# Reshaping a minibinder against a Sulfurimonas peptidase

The target is a transglutaminase-like cysteine peptidase from Sulfurimonas sp.

Target sequence: MKLLLIIFIAVNVYASSYPYFSSKEIDIIKNTSGNKAKNRVEDYIKTINYYKYLSKKEQLAKVNSYLNQLLSKTDSNNNKTTDYWETPKEFLKIGYGDCEDYAIIKYYTLLKLGFKKSRLYMTIVYDKFSKSYHMVLSYFETRGKPPLILDNLSFRILTLDKRDDLIVHKLINEDGTYTLDKNYCLLRVDETHPKLKSLLKKVKKDN

Starting binder sequence: GVEKELEMAVEAMKEFDPSFPQNPTEEDKKEVVKDMITDIPFIKAFMKKYGLDDDEHNQITLRHADLLGMDIDDYLLPN

A model of the two together, with the target as the first chain:
Amino acid sequence: MKLLLIIFIAVNVYASSYPYFSSKEIDIIKNTSGNKAKNRVEDYIKTINYYKYLSKKEQLAKVNSYLNQLLSKTDSNNNKTTDYWETPKEFLKIGYGDCEDYAIIKYYTLLKLGFKKSRLYMTIVYDKFSKSYHMVLSYFETRGKPPLILDNLSFRILTLDKRDDLIVHKLINEDGTYTLDKNYCLLRVDETHPKLKSLLKKVKKDN
Amino acid sequence: GVEKELEMAVEAMKEFDPSFPQNPTEEDKKEVVKDMITDIPFIKAFMKKYGLDDDEHNQITLRHADLLGMDIDDYLLPN
Repeated sequence: MKLLLIIFIAVNVYASSYPYFSSKEIDIIKNTSGNKAKNRVEDYIKTINYYKYLSKKEQLAKVNSYLNQLLSKTDSNNNKTTDYWETPKEFLKIGYGDCEDYAIIKYYTLLKLGFKKSRLYMTIVYDKFSKSYHMVLSYFETRGKPPLILDNLSFRILTLDKRDDLIVHKLINEDGTYTLDKNYCLLRVDETHPKLKSLLKKVKKDN
Repeated sequence: GVEKELEMAVEAMKEFDPSFPQNPTEEDKKEVVKDMITDIPFIKAFMKKYGLDDDEHNQITLRHADLLGMDIDDYLLPN
């Protein structure tokens, strides 16, 4: 049964555990980042653990809503540059992030809840109203149908066809960079985004 | 405070939807907050009117929902 043990260990490290905070790590966060950061981390752990009992649709909705609520200007104690993508641990410790940082922590949170990475894509969109690029998280519940959009702008989850304010530019996950055709089919066009590649190295070290 | 912020959201709704009552009831104000949770066109109009980013809008929405005794979790999915 050595192969089954190896598979179990690998699954625990990559799929089911991250972000994980030991009691020692929580104490370090209190001492280095303060009580607000400690409380935010502890609240995240408790909340996501409770969400394990929900259906997948409810998990999507609750994760989007919870993480959209987690940060406020009154909780932010640190400066952040717009060029840096935070790991989930950095996001929770800092208490502030850009749209990319929300998409990233939603991605890892849903992976922790057992969602398949083949269905989850950080999605670079053009917002026709603000005339700027934005990042959301796309969940492909059903192949060939519009994905569900998790957006830090909205607590309600809508499918992409209900988001006529957005034009999809690129979709990324750890396996590659994709485009989306008119039938909602993913076409792999490149290796994954360099910033996501860099983030994955940091996530691996965050263990 | 929070009550002044809700008046600002009501003013944005009057501008966004000309049929909205000039003397809104508590139920009418709950519809404004429901739209702040659910209606992308109104959310964007509200943010533009007051120069708000996504985080500011979300925090205002949470305060309004709390003031009016609304649970945002009731509005996360289409019916």

All structures and binding changes described here are computational predictions, not experimental observations.

## 1. Positions 56 and 62

The first variant changes the binder's glutamate 56 to aspartate and leucine 62 to threonine. Glu56 only grazes target Lys73, while Leu62 rests against target Gln69 and Phe155. With these replacements, the binder likely ranks far below the parent sequence, the best design so far. No reliable bound arrangement emerges. Small, polar threonine may cover Phe155 poorly, though either replacement could be responsible.

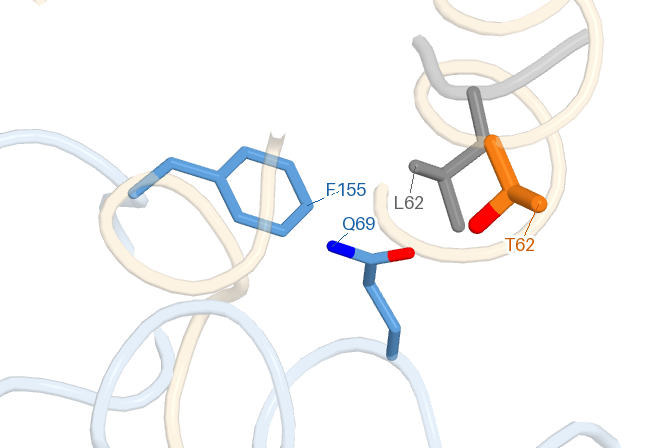
Leucine 62 to threonine near target Gln69 and Phe155, with the old side chain gray, the new one orange and target residues blue. Dashes in these pictures mark polar contacts in a single prediction; some don't hold up in repeat predictions, and the text doesn't count them.

## 2. Position 44

Next comes lysine 44 to tyrosine. The lysine forms salt bridges with target Asp127 and Asp165, touches Phe129 and Leu153, and sits near the like-charged Arg163. When introduced into this binder, the replacement is predicted to impair binding severely. The model cannot place the variant confidently, perhaps because this parent sequence depends on those salt bridges.

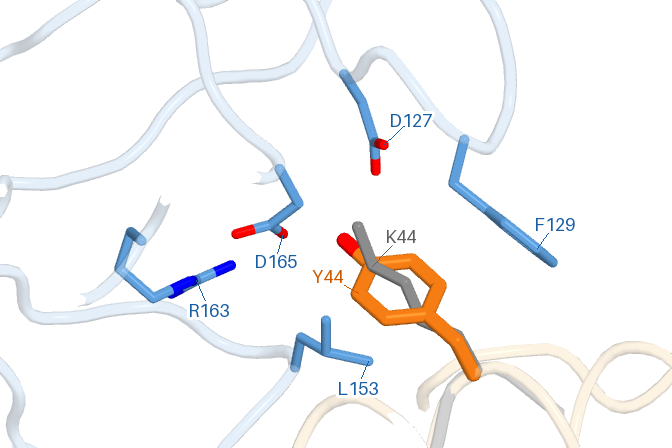
Lysine 44 to tyrosine among target Asp127, Phe129 and Asp165.

## 3. Positions 37 and 40

This variant takes isoleucine 37 to methionine and isoleucine 40 to tyrosine. Ile37 brushes the target loop from Ser154 to Arg156, and Ile40 leans on target Arg163. Once both are in place, binding is expected to fall far below that of the parent sequence. No dependable complex results. Tyrosine may be too bulky here, but its effect cannot be separated from methionine's.

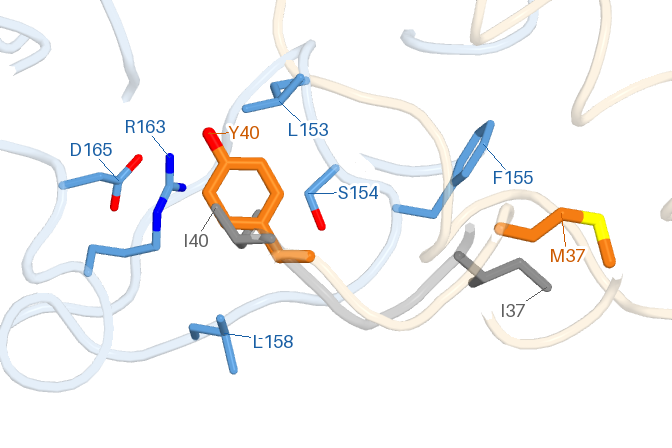
Isoleucine 37 to methionine and isoleucine 40 to tyrosine near target Ser154, Phe155 and Arg163.

## 4. Positions 61 and 76

Threonine 61 changes to leucine and leucine 76 to isoleucine. Both original residues touch target Phe155, and Leu76 also meets target Ala61 and Ser65 and pairs its backbone with Ile157. With these replacements, the binder likely ranks far below the parent sequence. Its placement is uncertain, and either altered side chain might fit poorly around Phe155.

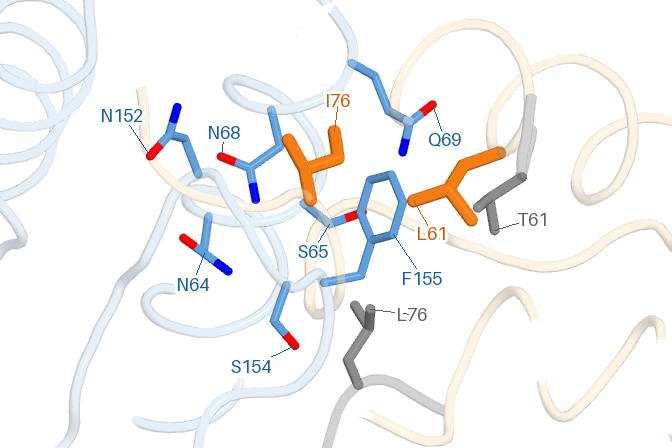
Threonine 61 to leucine and leucine 76 to isoleucine near target Ser65 and Phe155.

## 5. Position 62

Here the sole replacement is leucine 62 to isoleucine, where the binder's fourth helix meets target Gln69 and Phe155. In this binder, it is predicted to weaken binding greatly, leaving no convincing complex. Isoleucine is similarly hydrophobic but, like threonine, branches close to the backbone, which suggests that leucine's shape matters.

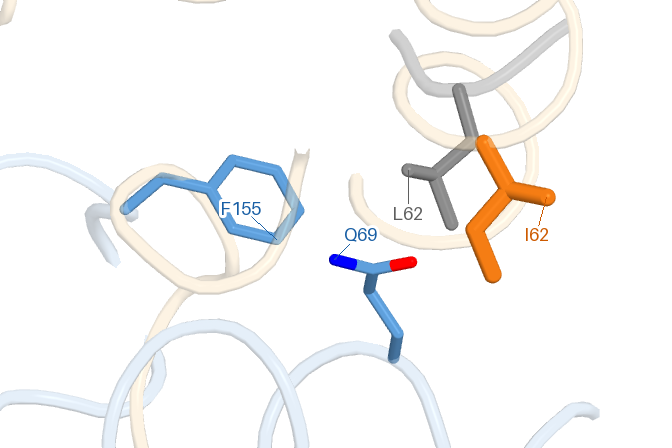
Leucine 62 to isoleucine beside target Gln69 and Phe155.

## 6. Position 78

In the binder's tail, proline 78 changes to glutamate. The proline makes only glancing contact with target Arg156 and Ile157. Once glutamate is in place, binding is expected to increase relative to the parent sequence. Glu78 lies against target Leu158 and Lys162 and forms a salt bridge with the lysine. Its reach and complementary charge probably explain the gain, and it is carried forward.

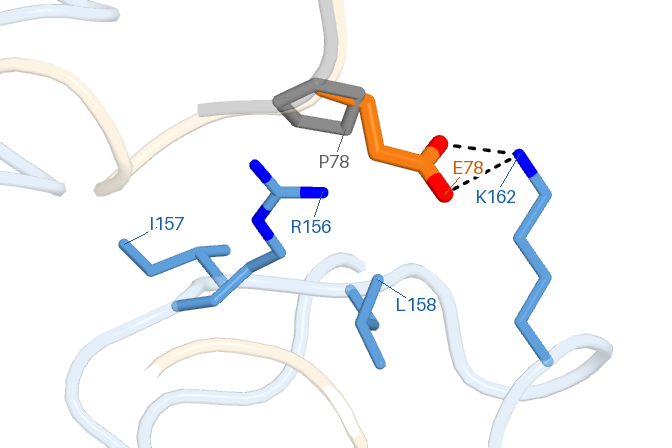
Proline 78 to glutamate near target Leu158 and Lys162.

## 7. Positions 44 and 54

This variant combines lysine 44 to tyrosine with aspartate 54 to serine. Lys44 pairs with target Asp127 and Asp165, while Asp54 touches target Leu153. With both replacements, the binder likely ranks above the parent sequence, and both are kept.

Tyr44 hydrogen bonds to both target aspartates and lies against Phe129 and Leu153, without putting a positive charge beside Arg163. Ser54 still touches Leu153. Binder Ile37 gains a backbone hydrogen bond to target Ser154, while binder Lys48 leaves Phe129. Since tyrosine alone fares badly in variant 2, it seems to need Ser54, Glu78 or both.

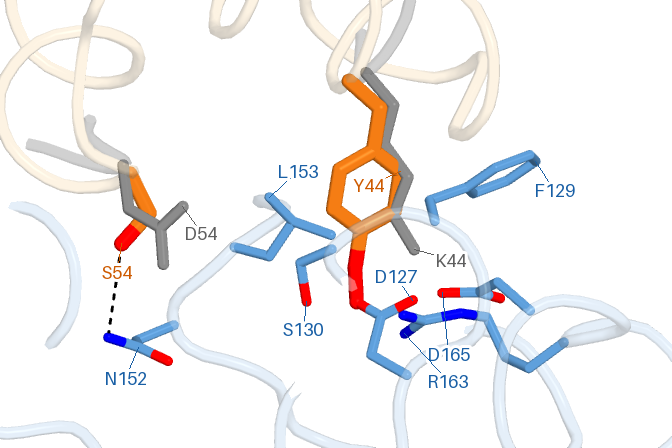
Lysine 44 to tyrosine and aspartate 54 to serine near target Asp127, Leu153 and Asp165.

## 8. Position 58

Asparagine 58 changes to aspartate. The asparagine hydrogen bonds to the backbone of target Asn152 and touches Phe155. When introduced into this binder, the replacement sharply impairs predicted binding, with no trustworthy placement. Aspartate's side chain cannot donate a hydrogen bond and would put a charge beside an aromatic ring, both plausible costs.

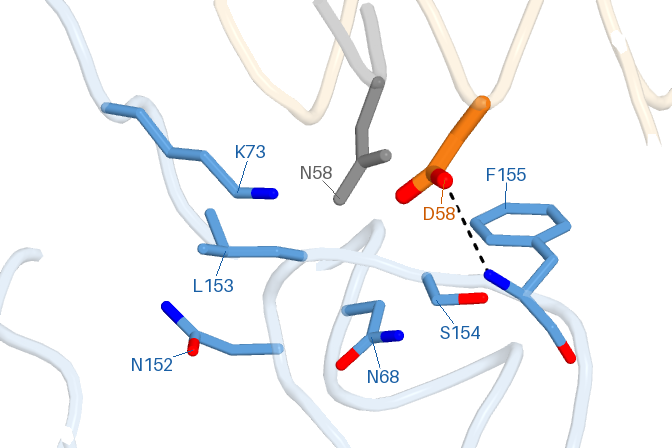
Asparagine 58 to aspartate near target Asn152 and Phe155.

## 9. Positions 46 and 58

Now phenylalanine 46 changes to valine and asparagine 58 to histidine. Phe46 has no consistent target contact, whereas Asn58 engages target Asn152 and Phe155. For this variant, binding is expected to drop steeply relative to the parent sequence. The complex is poorly defined. Histidine may miss asparagine's hydrogen bond geometry, or valine may loosen the binder's own fold.

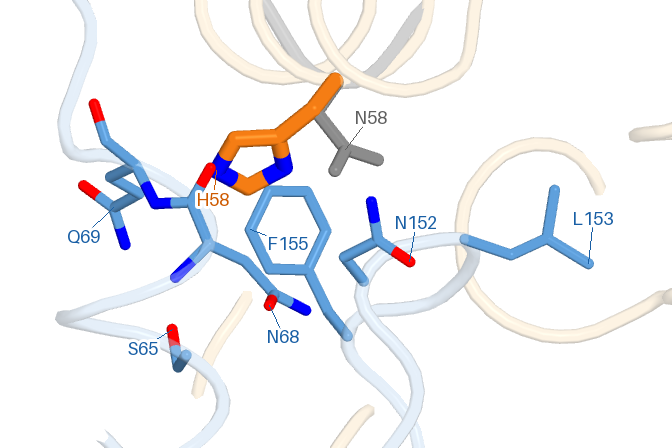
Asparagine 58 to histidine near target Asn152 and Phe155.

## 10. Position 76

The next replacement is leucine 76 to tyrosine, at a tail position nestled among target Ala61, Ser65 and Phe155. With tyrosine, the binder likely ranks far below the parent sequence. No clear binding mode appears. Together with variant 4, this suggests a site that suits leucine's size and shape.

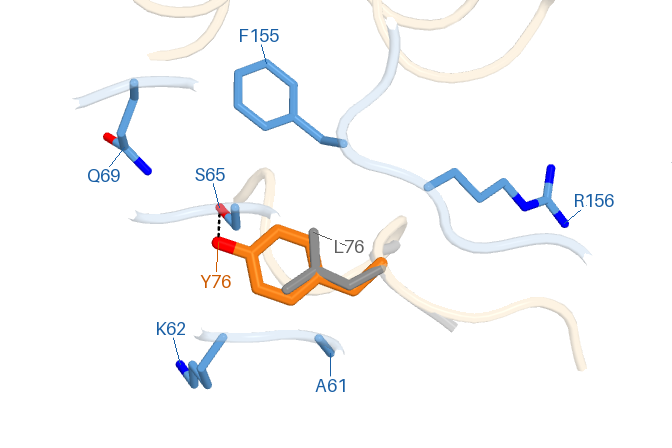
Leucine 76 to tyrosine among target Ala61, Ser65 and Phe155.

## 11. Position 38

In the binder's second helix, threonine 38, which rests on target Arg156, changes to glutamine. When introduced here, the replacement has essentially no effect on predicted binding, so it is not kept. Gln38 adds a hydrogen bond to Arg156, and binder Ile37 gains backbone hydrogen bonds to the same loop. Losses elsewhere may offset these, including the bond from binder Tyr44 to target Asp165.

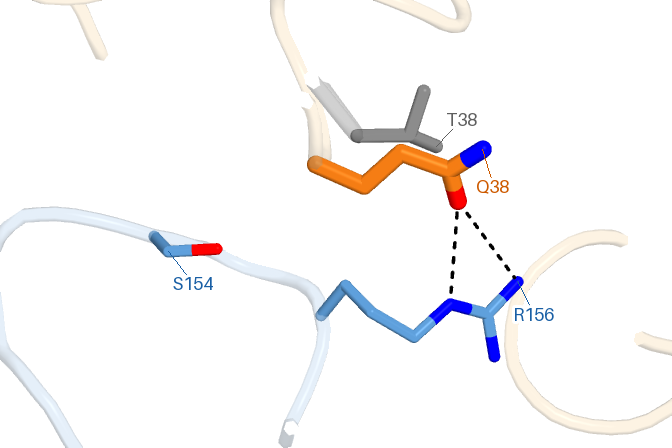
Threonine 38 to glutamine near target Ser154 and Arg156.

## 12. Position 47

In the third helix, methionine 47, which touches target Leu153, changes to lysine. Once this replacement is made, binding is expected to rise above that of the parent sequence, and Lys47 is carried forward. Lysine keeps the Leu153 contact, presumably through its hydrocarbon stem. Binder Asp55 gains a hydrogen bond to target Tyr102, while binder Ser54 leaves Leu153. The local contact alone does not explain the gain.

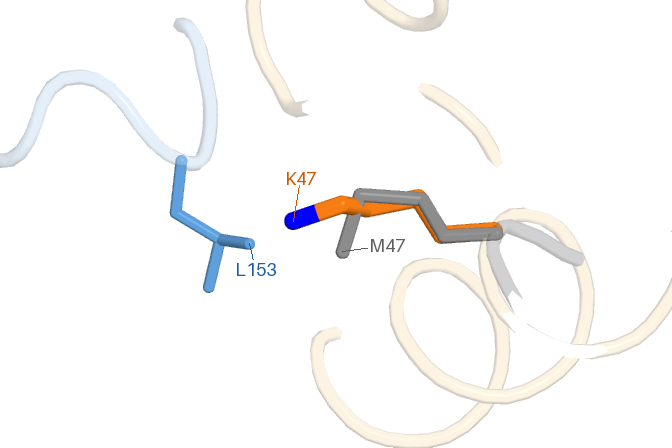
Methionine 47 to lysine beside target Leu153.

## 13. Position 61

This variant takes threonine 61 to isoleucine, at a position facing target Phe155. With isoleucine, the binder likely ranks far below the parent sequence. Ile61 still touches the ring, but binder Gln59 loses its hydrogen bond to the backbone of target Gln69. Extra bulk may nudge the helix, which would also fit the result with leucine in variant 4.

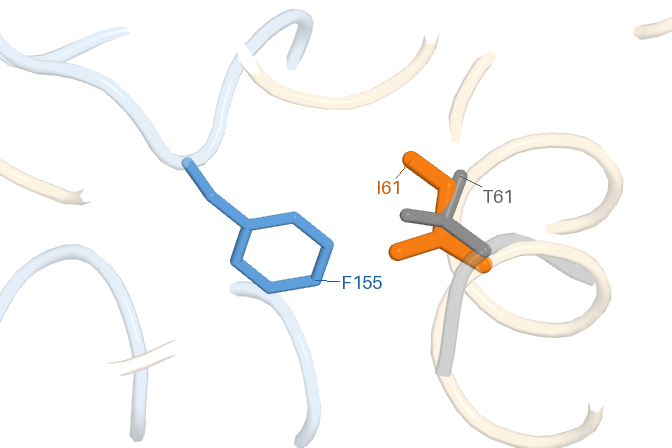
Threonine 61 to isoleucine beside target Phe155.

## 14. Positions 35 and 56

Aspartate 35 changes to lysine and glutamate 56 to aspartate. Neither holds a lasting target contact in the parent sequence. Introduced together, the replacements are predicted to improve binding, and both are kept. Asp56 forms a salt bridge with target Lys73, while Lys35 finds no steady partner on the target. The shorter acid may position its charge better, although neither replacement is tested alone.

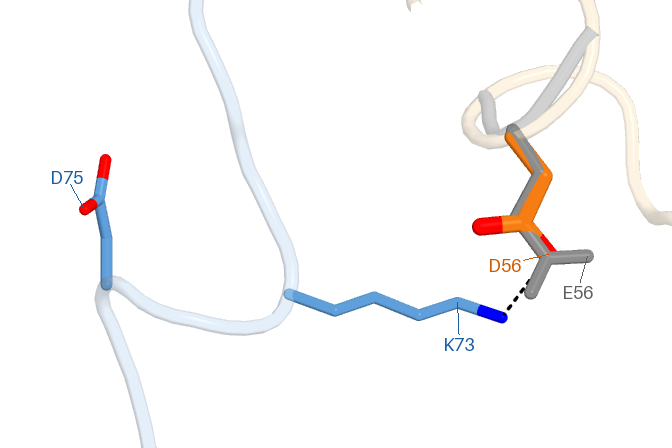
Glutamate 56 to aspartate near target Lys73 and Asp75.

## 15. Positions 37 and 77

Here isoleucine 37 changes to arginine and leucine 77 to alanine. The Ile37 backbone hydrogen bonds to target Ser154, and Leu77 lies against target Lys57 and Ala61. With both in place, binding is expected to decrease greatly relative to the parent sequence. The binder sits differently: Arg37 touches Ser154 and pairs its backbone with target Phe155 but approaches target Arg163, while Ala77 loses the leucine's contacts. Charge repulsion and lost packing could both contribute.

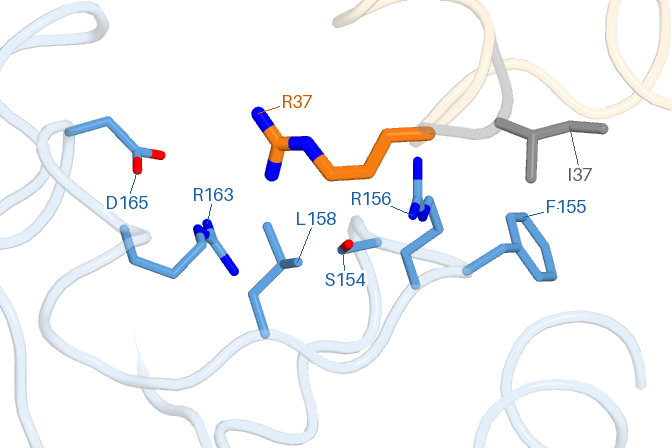
Isoleucine 37 to arginine near target Ser154, Phe155 and Arg163.

## 16. Position 75

Tyrosine 75, whose backbone hydrogen bonds to target Arg156, changes to glutamine. With this replacement, the binder likely ranks far below the parent sequence, and its position on the target is unresolved. A backbone contact does not explain that, though the ring may help organize the binder's tail.

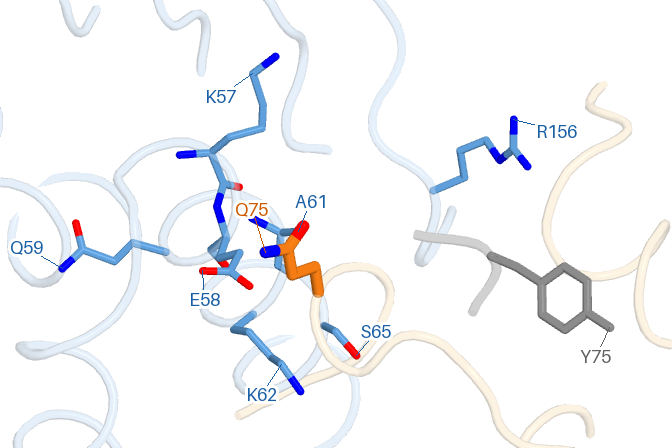
Tyrosine 75 to glutamine near target Ala61, Lys62 and Arg156.

## 17. Positions 37 and 53

This variant pairs isoleucine 37 to glutamate with aspartate 53 to histidine. Ile37 bonds through its backbone to target Ser154, and Asp53 forms a salt bridge with target Lys73. In this binder, the pair is predicted to impair binding heavily. No reliable complex is found. Removing the acid near Lys73 is a plausible cause, as is losing the hydrophobic isoleucine.

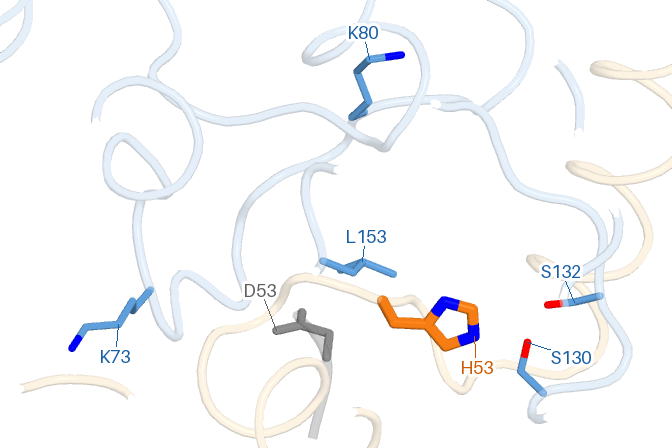
Aspartate 53 to histidine near target Lys73 and Lys80.

## 18. Positions 44 and 56

Tyrosine 44 changes to lysine and aspartate 56 to glutamate. Tyr44 hydrogen bonds to target Asp127 and Asp165, and Asp56 pairs with target Lys73. Once both revert, binding is expected to decrease relative to the parent sequence. Lys44 regains its salt bridges but sits near target Arg163 and lacks tyrosine's Leu153 contact, while Glu56 loses Lys73. Either change could account for the decline.

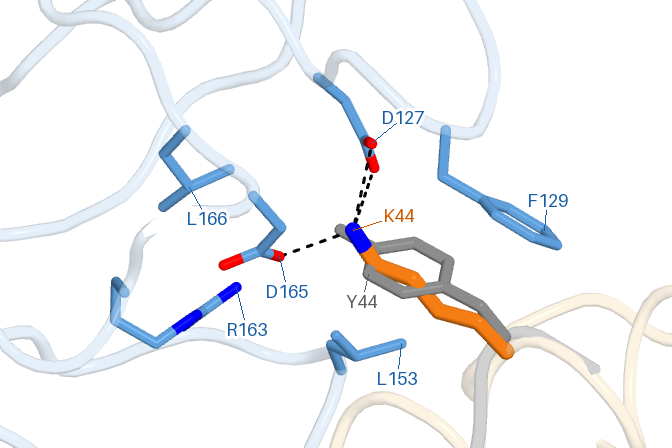
Tyrosine 44 to lysine among target Asp127, Arg163 and Asp165.

## What the predictions favor

The best design is variant 14, predicted to bind far better than the start. It carries aspartate 35 to lysine, lysine 44 to tyrosine, methionine 47 to lysine, aspartate 54 to serine, glutamate 56 to aspartate and proline 78 to glutamate.

Final binder sequence: GVEKELEMAVEAMKEFDPSFPQNPTEEDKKEVVKKMITDIPFIYAFKKKYGLDSDDHNQITLRHADLLGMDIDDYLLEN

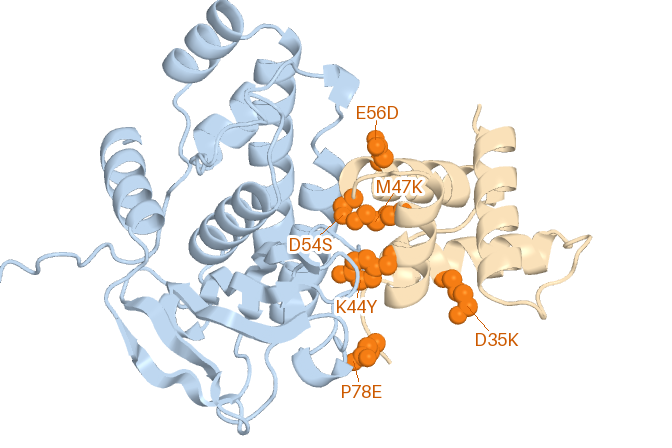
The final complex, with the target pale blue, the binder pale orange and side chains that differ from the start as orange spheres.

The predictions favor a close fit around the target loop from Asn152 to Ile157. Target Phe155 is best served by the binder's hydrogen-bonding Asn58, compact Thr61 and hydrophobic Leu62 and Leu76, with Ile72 alongside. Target Leu153 is covered by the nonpolar parts of binder Ile40, Ile43, Tyr44 and Lys47. Tyr44 also offers a hydroxyl to target Asp127 and Asp165, but is favored only in designs that also carry Ser54 and Glu78.

Around that center, the favored binder places acids opposite target lysines: Asp53 and Asp56 at Lys73, Asp73 at Lys62, and Glu78 at Lys162. The predictions argue against a negative charge at binder position 58, extra bulk at 61 or 76, branching near the backbone at 62, and trading the ring of Tyr75 for glutamine.